# Editing a minibinder against a Streptomyces aminotransferase

The target was a class IV aminotransferase from Streptomyces.

Target sequence: MIELDGEPAGPEALASLALTNYGHFTTLLVENGRVRGLDLHLERLIRDCRTLFDAALDPGRVRKLARRAAPGHGRSTVRVTVFDPALNLGNIAAAARPGILPSARQGRWGEA

Starting binder: NLEDLPTEDPRLAYLINESFEVLVETAGVKDEEEAFRLAERIAPQLLARRFESPEEFAEAVLKRYRQ

The two are predicted to dock like this:
Amino acid sequence: MIELDGEPAGPEALASLALTNYGHFTTLLVENGRVRGLDLHLERLIRDCRTLFDAALDPGRVRKLARRAAPGHGRSTVRVTVFDPALNLGNIAAAARPGILPSARQGRWGEA
Amino acid sequence: NLEDLPTEDPRLAYLINESFEVLVETAGVKDEEEAFRLAERIAPQLLARRFESPEEFAEAVLKRYRQ
């Protein structure tokens, strides 16, 4: 289940991301709920959110939502995407309200 | 909540991840296990260097990937 801001992402939000492709992300290499260099990843997301959306991003909320997307144990790759599902190419200049969309793939990095 | 995983060199760990992102997203390496192994070999070679732009960093990673 992919979530946007902690709620199940509807098909319209996912289609918006695919068709608009306006946002930013970081890729987290997660081991048992932990990430090396986590603060550097969070700082990147905060900086990019300010640059692209003129918006604040709460790093605690990122940590919480990304944890929900990751498996409880083992290795996974979690991509955290930040975008505004209400924006499209026709209204890209509107004031943005970006959301957080973490997505995980289980157990691929560093494993055979 | 996600927690920090202490590491001896958090900057190297972050650089491995940045190299991994270039390999997957820019070079198109489909196998993430391979991309991670490559990132582990490439990132240390770049650790002592400074890059003026993300594009310069990506070029440095790609150069080593294609060799």
């Amino acid at each position: 289940m992919i979530e946007l801001d902690g709620e199940p992402a509807g098909p319209e939000a996912l289609a918006s991301l695919a068709l608009t492709n306006y946002g930013h992300f970081t890729t987290l290499l997660v081991e048992n709920g932990r990430v090396r260099g986590l603060d550097l990843h969070l700082e990147r997301l905060i900086r990019d959110c300010r640059t692209l959306f003129d918006a604040a991003l709460d790093p605690g909320r990122v940590r919480k939502l990304a944890r929900r997307a990751a498996p409880g144990h083992g290795r996974s790759t979690v991509r955290v995407t930040v975008f505004d599902p209400a924006l499209n190419l026709g209204n890209i200049a509107a004031a943005a309200r970006p959301g957080i969309l973490p997505s995980a793939r289980q157990g691929r990095w560093g494993e055979a | 909540n996600l927690e920090d995983l202490p590491t001896e060199d958090p900057r190297l760990a972050y650089l491995i991840n940045e190299s991994f992102e270039v390999l997957v997203e820019t070079a198109g390496v489909k196998d993430e296990e391979e991309a991670f192994r490559l990132a582990e070999r490439i990132a240390p070679q770049l650790l002592a260097r400074r890059f003026e732009s993300p594009e310069e960093f990506a070029e440095a990673v790609l150069k080593r990937y294609r060799q």

All structures and binding effects described here were computed by a prediction model, not measured in a laboratory.

## 1. N17D, E18F and E21Q

All three edits fell in the binder's first helix. N17 and E21 hydrogen-bonded to the backbone of target T27, while E18 and E21 formed salt bridges with target R44.

The design was far inferior by the score, and the model could not place it reliably. Removing both acidic partners of R44 may have been responsible. The starting binder remained the parent sequence.

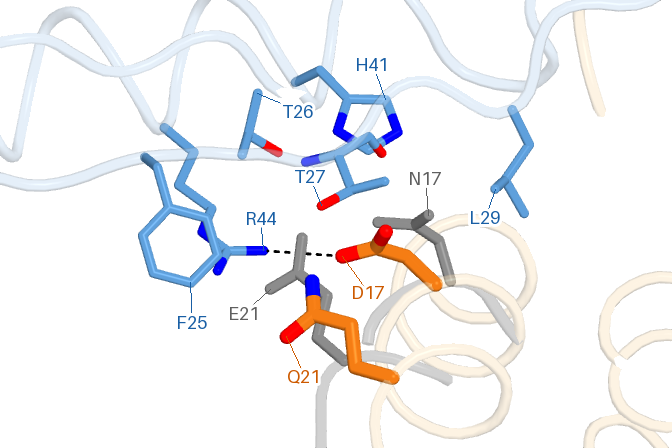
N17D and E21Q near target T27, H41 and R44, with old side chains gray, new ones orange and target residues blue. Only one of the repeated predictions is pictured each time, with dashes for its possible hydrogen bonds; the text follows the consensus of the predictions, so the two can differ.

## 2. N17M and R37K

Besides its hydrogen bond, binder N17 rested against target H41. R37, in the second helix, only grazed target G110 and E111.

The model judged this design much less likely to bind and found no dependable arrangement. Methionine lacks asparagine's polar amide, which probably mattered more than exchanging two basic residues.

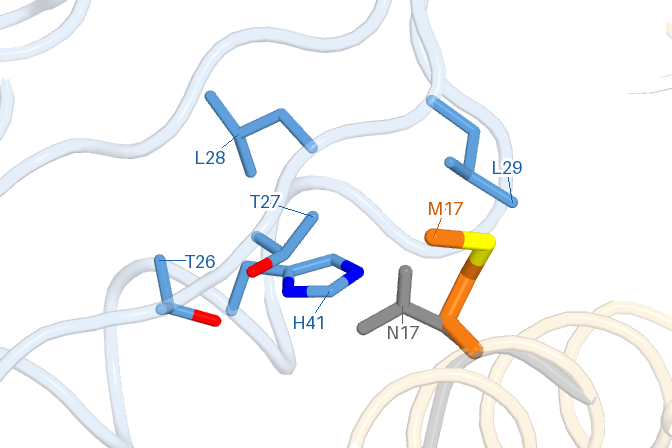
N17M, overlaid on the parent pose, near target T27, L29 and H41.

## 3. E18F and E21I

These edits put hydrophobic side chains in place of the two binder glutamates paired with target R44.

They were predicted to be severely damaging, and the binding mode became uncertain. As in design 1, the arginine presumably lost its counter-charges, and isoleucine's side chain could not hydrogen-bond to target T27.

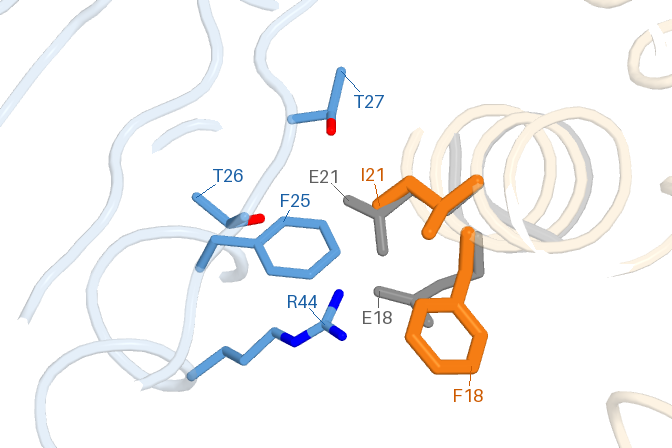
E21I and E18F, overlaid on the parent pose, near target T27 and R44.

## 4. E3Y and N17T

E3, in the binder's opening loop, made backbone hydrogen bonds with target G33 and V35 and a salt bridge with target R63. N17 bonded to target T27.

The pair was expected to reduce affinity sharply, and no reliable complex emerged. Tyrosine lacks the charge, and threonine is shorter and less suited to helices, so either could have been at fault.

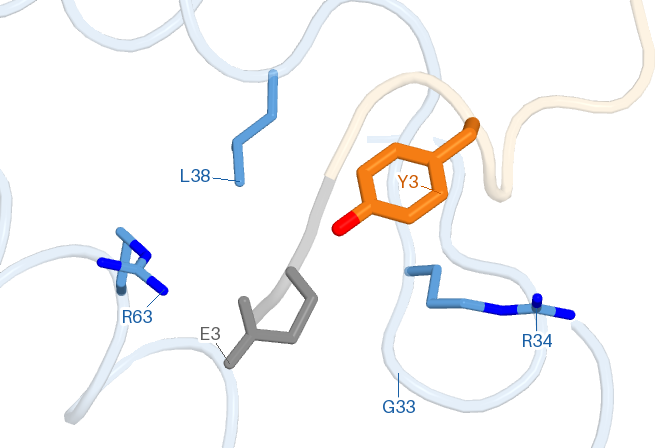
E3Y, overlaid on the parent pose, near target G33 and R63.

## 5. R11Y, N17D and E25A

In the first helix, binder R11 brushed target L40, N17 contacted target T27 and H41, and E25 paired with target R79.

This design was superior by the score and became the parent sequence. Y11 lay against L40. D17 gave up the T27 bond but formed a salt bridge with target R36, hydrogen-bonded to H41 and touched target L29. A25 made no lasting contact.

An acid suits a site beside arginine and histidine, and an aromatic ring suits leucine, though no edit could be credited alone. Evidently N17D was not in itself enough to explain design 1.

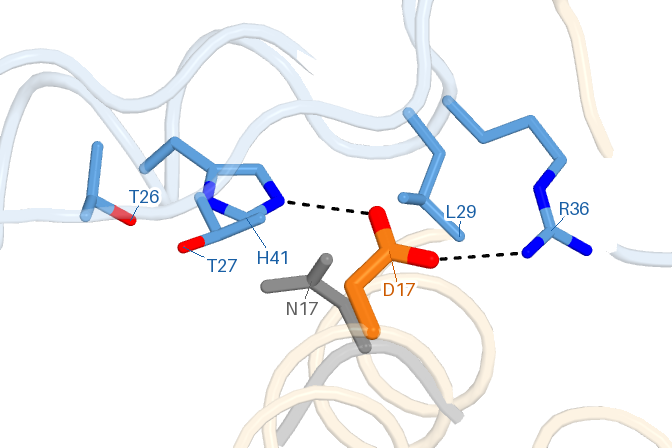
N17D among target T27, L29, R36 and H41.

## 6. L5A and A48G

Binder L5 ran alongside target R34, V35 and R36, sharing a backbone hydrogen bond with V35. A48, in a loop, had no persistent target contact.

The edits were predicted to be tolerated, with no clear gain, and were not kept. A5 retained the same partners, suggesting that position 5 worked largely through its backbone. G48 stayed out of the interface.

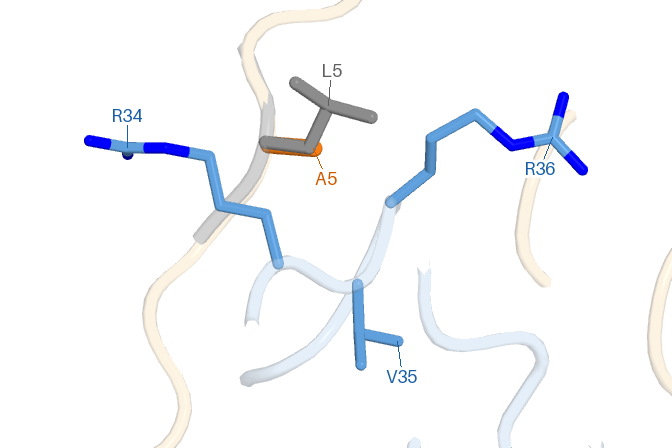
L5A beside target R34, V35 and R36.

## 7. D4W and L5I

In the parent sequence, D4 skimmed target R34, V35, G37 and L38, next to L5's backbone pairing with V35.

The design was far less likely to bind, by the model, and its placement was unresolved. Bulky tryptophan or beta-branched isoleucine may have kept the loop from lying against the target.

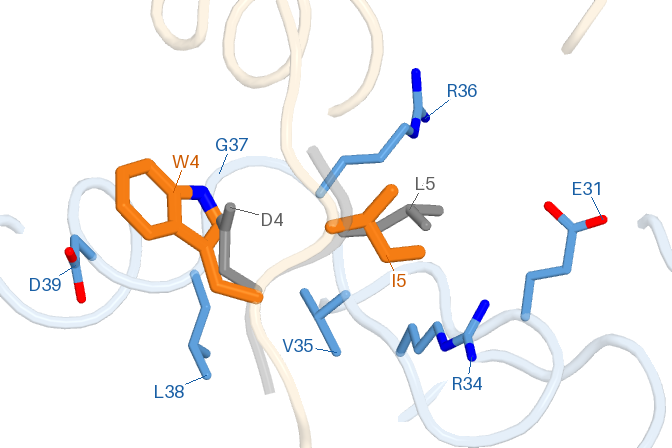
L5I and D4W near target R34, V35, R36 and L38.

## 8. D17N and E32N

Binder D17 paired with target R36. E32, in the second helix, formed a salt bridge with target R105, hydrogen-bonded to the backbone of target R108 and touched target W109.

The modelled interaction got weaker. N17 kept only its contacts with target H41, and N32 only W109. Both salt bridges disappeared, and binder F20 moved off target L29. New contacts at binder L5, F20 and V24 did not compensate, suggesting that at least one of the charges mattered.

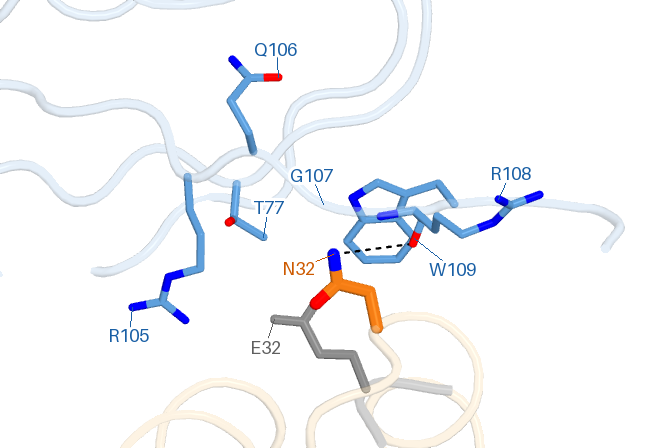
E32N near target R105, R108 and W109.

## 9. L2N and P10Y

Binder L2 nestled among target V30, G33, V35, R63, A66 and R67. P10, in the first helix, lay at the fringe of target G37 and L40.

The edits were expected to reduce affinity greatly, leaving no trustworthy pose. Polar asparagine seems ill suited to a pocket of nonpolar groups and arginine stems, although tyrosine may also have crowded position 10.

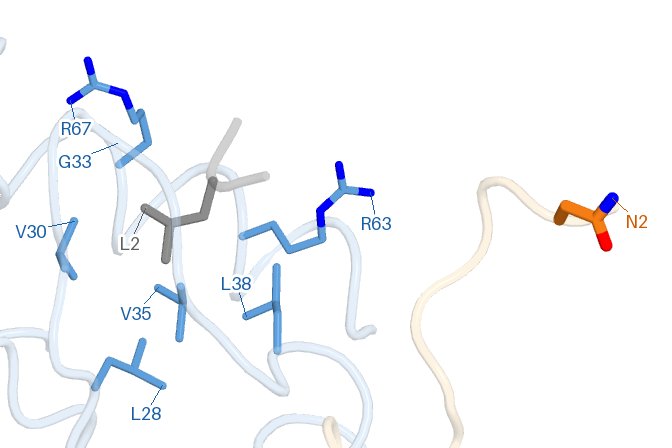
L2N, overlaid on the parent pose, among target V30, V35, R63 and R67.

## 10. A13L and E32H

The binder's small A13 sat against target R36, and E32 paired with target R105.

This design was far inferior by the score and could not be positioned with confidence. Leucine may have crowded R36, the partner of binder D17, while histidine could not supply the negative charge for R105.

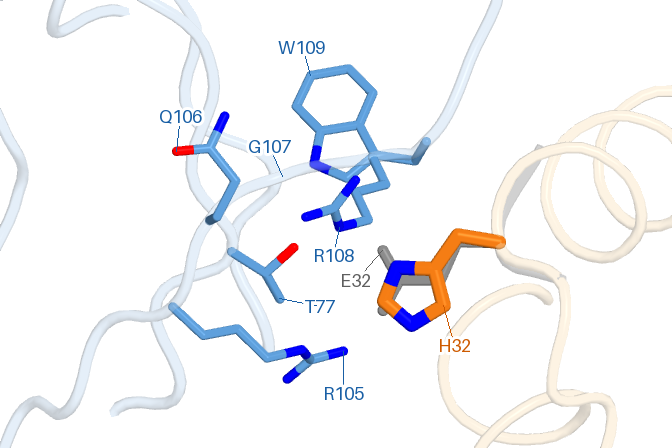
E32H, overlaid on the parent pose, near target R105, R108 and W109.

## 11. L5F and E33V

Binder L5 followed target R34 to R36, while E33, in the second helix, made glancing contact with target R108 to G110.

The modelled interaction got much weaker, and the binder shifted. F5 bonded through its backbone to target V35 and G37, and V33 reached target L29, R75, S76 and G107. However, binder N1 and L2 lost hold of target R63, and binder D4 approached the like-charged target D39. The new contacts apparently came at the expense of the loop's anchorage.

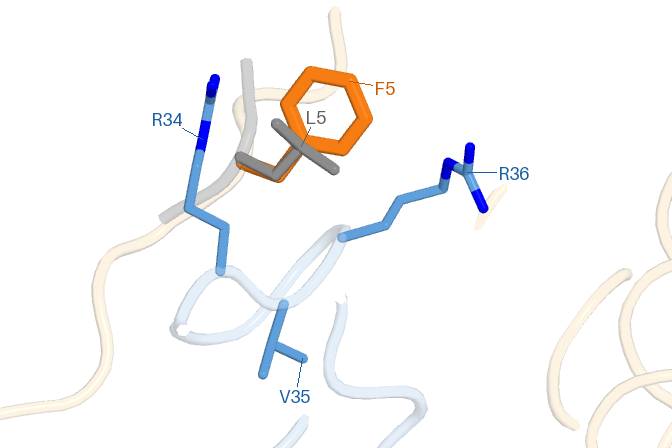
L5F beside target R34, V35 and R36.

## 12. L2Y and Y11F

Binder L2 filled the pocket by target V30 and A66, and Y11 covered target L40.

The combination was predicted to be highly damaging, with no settled binding mode. Y11F removed only a hydroxyl, so an oversized ring in the pocket was the likelier cause.

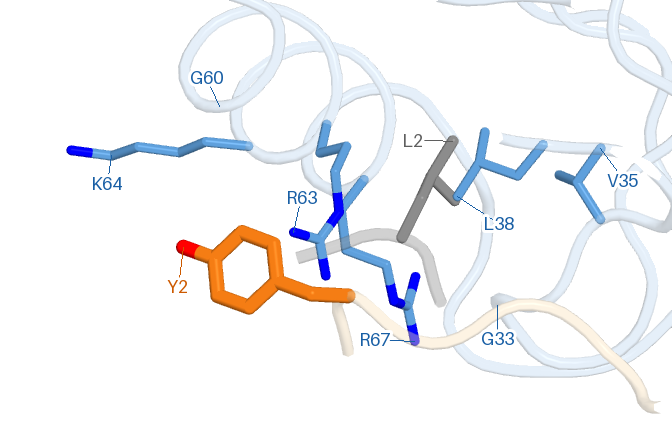
L2Y, overlaid on the parent pose, near target V35, R63 and R67.

## 13. P10I, I16V and F20Y

Binder P10 had marginal contact with target G37 and L40, as did I16 with target R36. F20 leaned on target L29 and W109.

The model rated this design far less likely to bind and gave no reliable structure for the complex. A hydroxyl may have been unwelcome on F20's hydrophobic patch, but the three effects could not be separated.

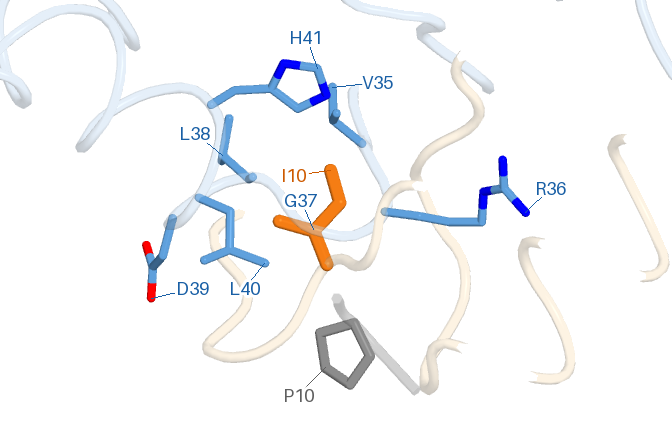
P10I, overlaid on the parent pose, near target G37 and L40.

## 14. D4E, P10S and E18F

Binder D4 and P10 both lay loosely by target G37. E18 hydrogen-bonded to target T26 and paired with target R44.

Affinity was expected to stay about the same, and the parent sequence was retained. E4 bonded to the backbone of target G37, L38 and D39, but approached D39's negative charge. S10 remained peripheral.

F18 rested on R44, while binder E21 picked up that salt bridge and the backbone bond to target T27. E18F was therefore acceptable here, which pointed to the loss of E21 as the problem in designs 1 and 3.

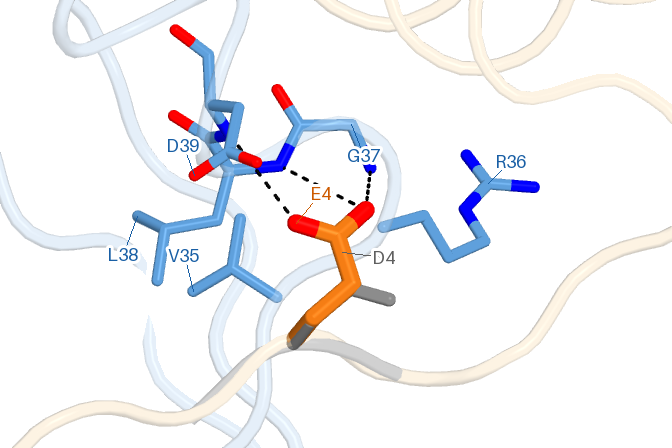
D4E near target G37, L38 and D39.

## 15. L2I and Y14F

Binder L2 occupied its pocket by target V30, and Y14 lay across target L40 and H41.

The design was roughly level by the score and was not adopted. I2 preserved the pocket contacts and added target L38, while F14 kept both partners and added target R44. An aliphatic side chain of leucine's size and a plain aromatic ring appeared sufficient.

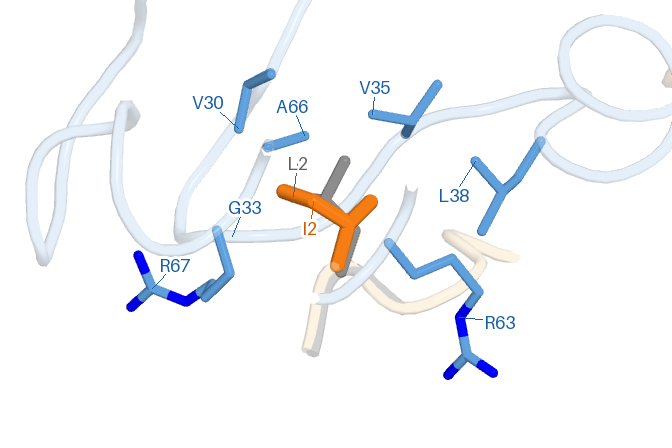
L2I among target V30, V35, L38, R63 and A66.

## 16. P10F and F36Y

Binder P10 was at the interface's edge, whereas F36, in the second helix, sat against target L29, W109 and G110.

The edits were expected to reduce affinity steeply, and the pose was left in doubt. The hydroxyl may have disturbed a nonpolar contact. Alternatively, position 10 lacked room, since every design with a larger residue there fared badly.

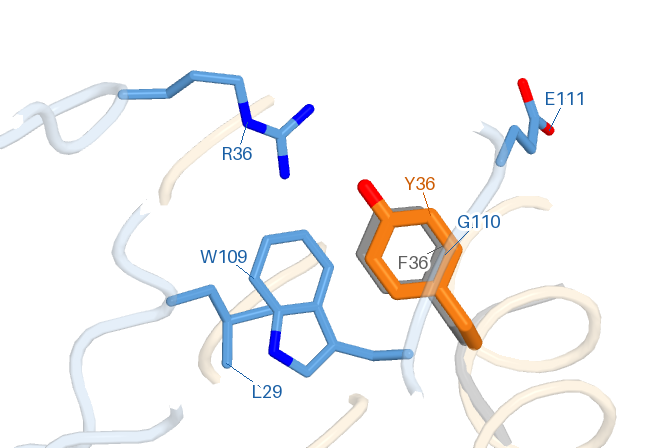
F36Y, overlaid on the parent pose, near target L29, W109 and G110.

## 17. I16M and D17E

Binder I16 just reached target R36, while D17 bridged R36 and target H41.

This design was much less likely to bind, by the model, which could not settle on a placement. Glutamate kept the charge but may have overshot those partners, although methionine's effect was not isolated.

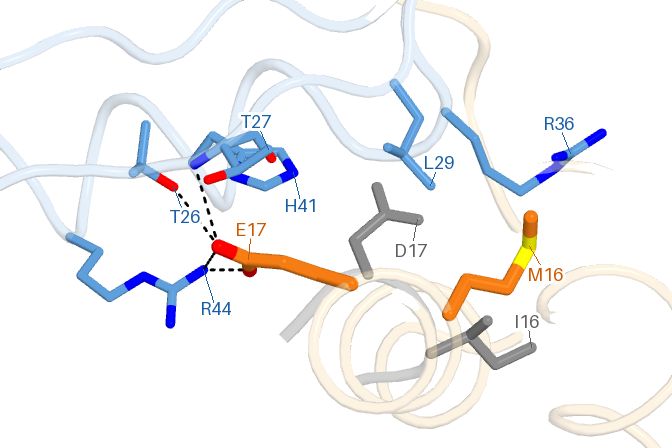
D17E and I16M near target T27, R36 and H41.

## 18. N1V and D4H

The binder's terminal N1 touched target R63 and K64, and D4 lightly met the target around G37 and L38.

The modelled interaction got far weaker. V1 kept the same partners, and H4 contacted L38 and hydrogen-bonded to target D39, while binder E32 lost its bond to target R108's backbone. These small changes did not explain so large a drop.

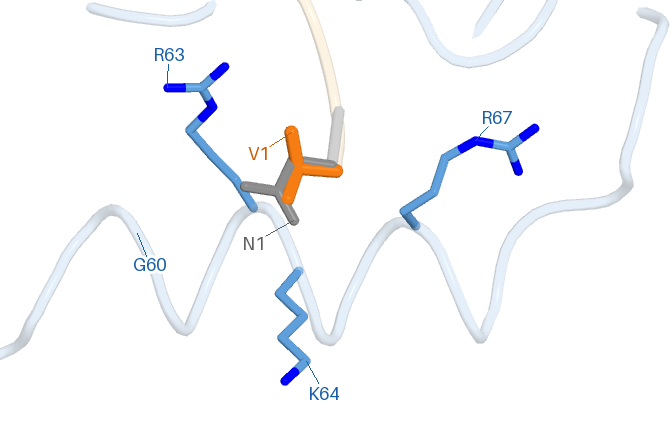
N1V beside target R63 and K64.

## 19. E18L and A25E

Binder E18 engaged target T26 and R44, whereas A25 had no stable partner.

The edits were predicted to be advantageous and were carried forward. L18 lay against R44, binder E21 again bonded to R44 and the backbone of target T27, and the restored E25 paired with target R79.

Design 14 had shown the same rearrangement of E21 without a clear gain, so the benefit may have come from the R79 salt bridge, from leucine's fit, or from both.

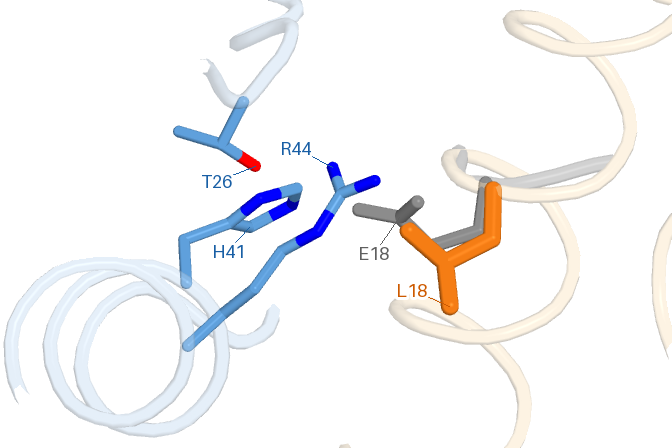
E18L near target T26, H41 and R44.

## The resulting binder

Design 19 was the best overall, far superior by the score to the starting binder, with a confidently modelled interface. Its net edits were R11Y, N17D and E18L.

Final binder: NLEDLPTEDPYLAYLIDLSFEVLVETAGVKDEEEAFRLAERIAPQLLARRFESPEEFAEAVLKRYRQ

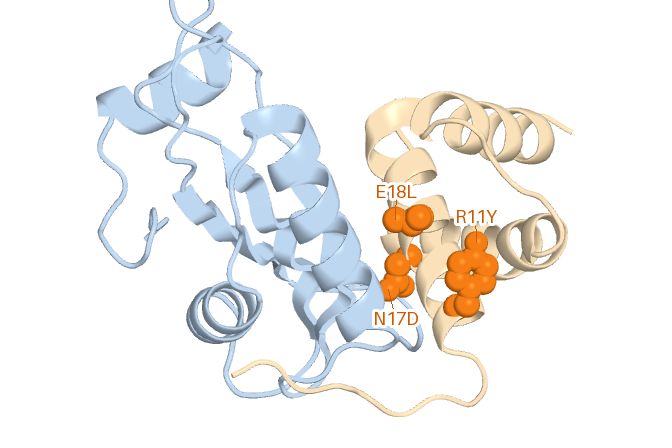
The final complex, with the target pale blue, the binder pale orange and side chains differing from the start as orange spheres.

## What this target wants

The predictions favored acidic binder residues facing the target's arginines: E3 at R63, D17 at R36 and H41, E21 at R44, E25 at R79 and E32 at R105. With E21 present, position 18 could be hydrophobic.

They also favored leucine or isoleucine at binder position 2, with the backbone of positions 3 and 5 paired to target V35. Aromatic rings at binder positions 11 and 14 covered target L40, while binder F20 and F36 flanked target L29.

Designs fared poorly with a polar or aromatic residue at binder position 2, rings at 4 or 5, larger residues at 10 or 13, or tyrosine at 20 or 36. So did those that replaced E21 or E32, or put methionine, threonine or glutamate at 17. Because edits always came in groups, these preferences remained inferences about predicted binding.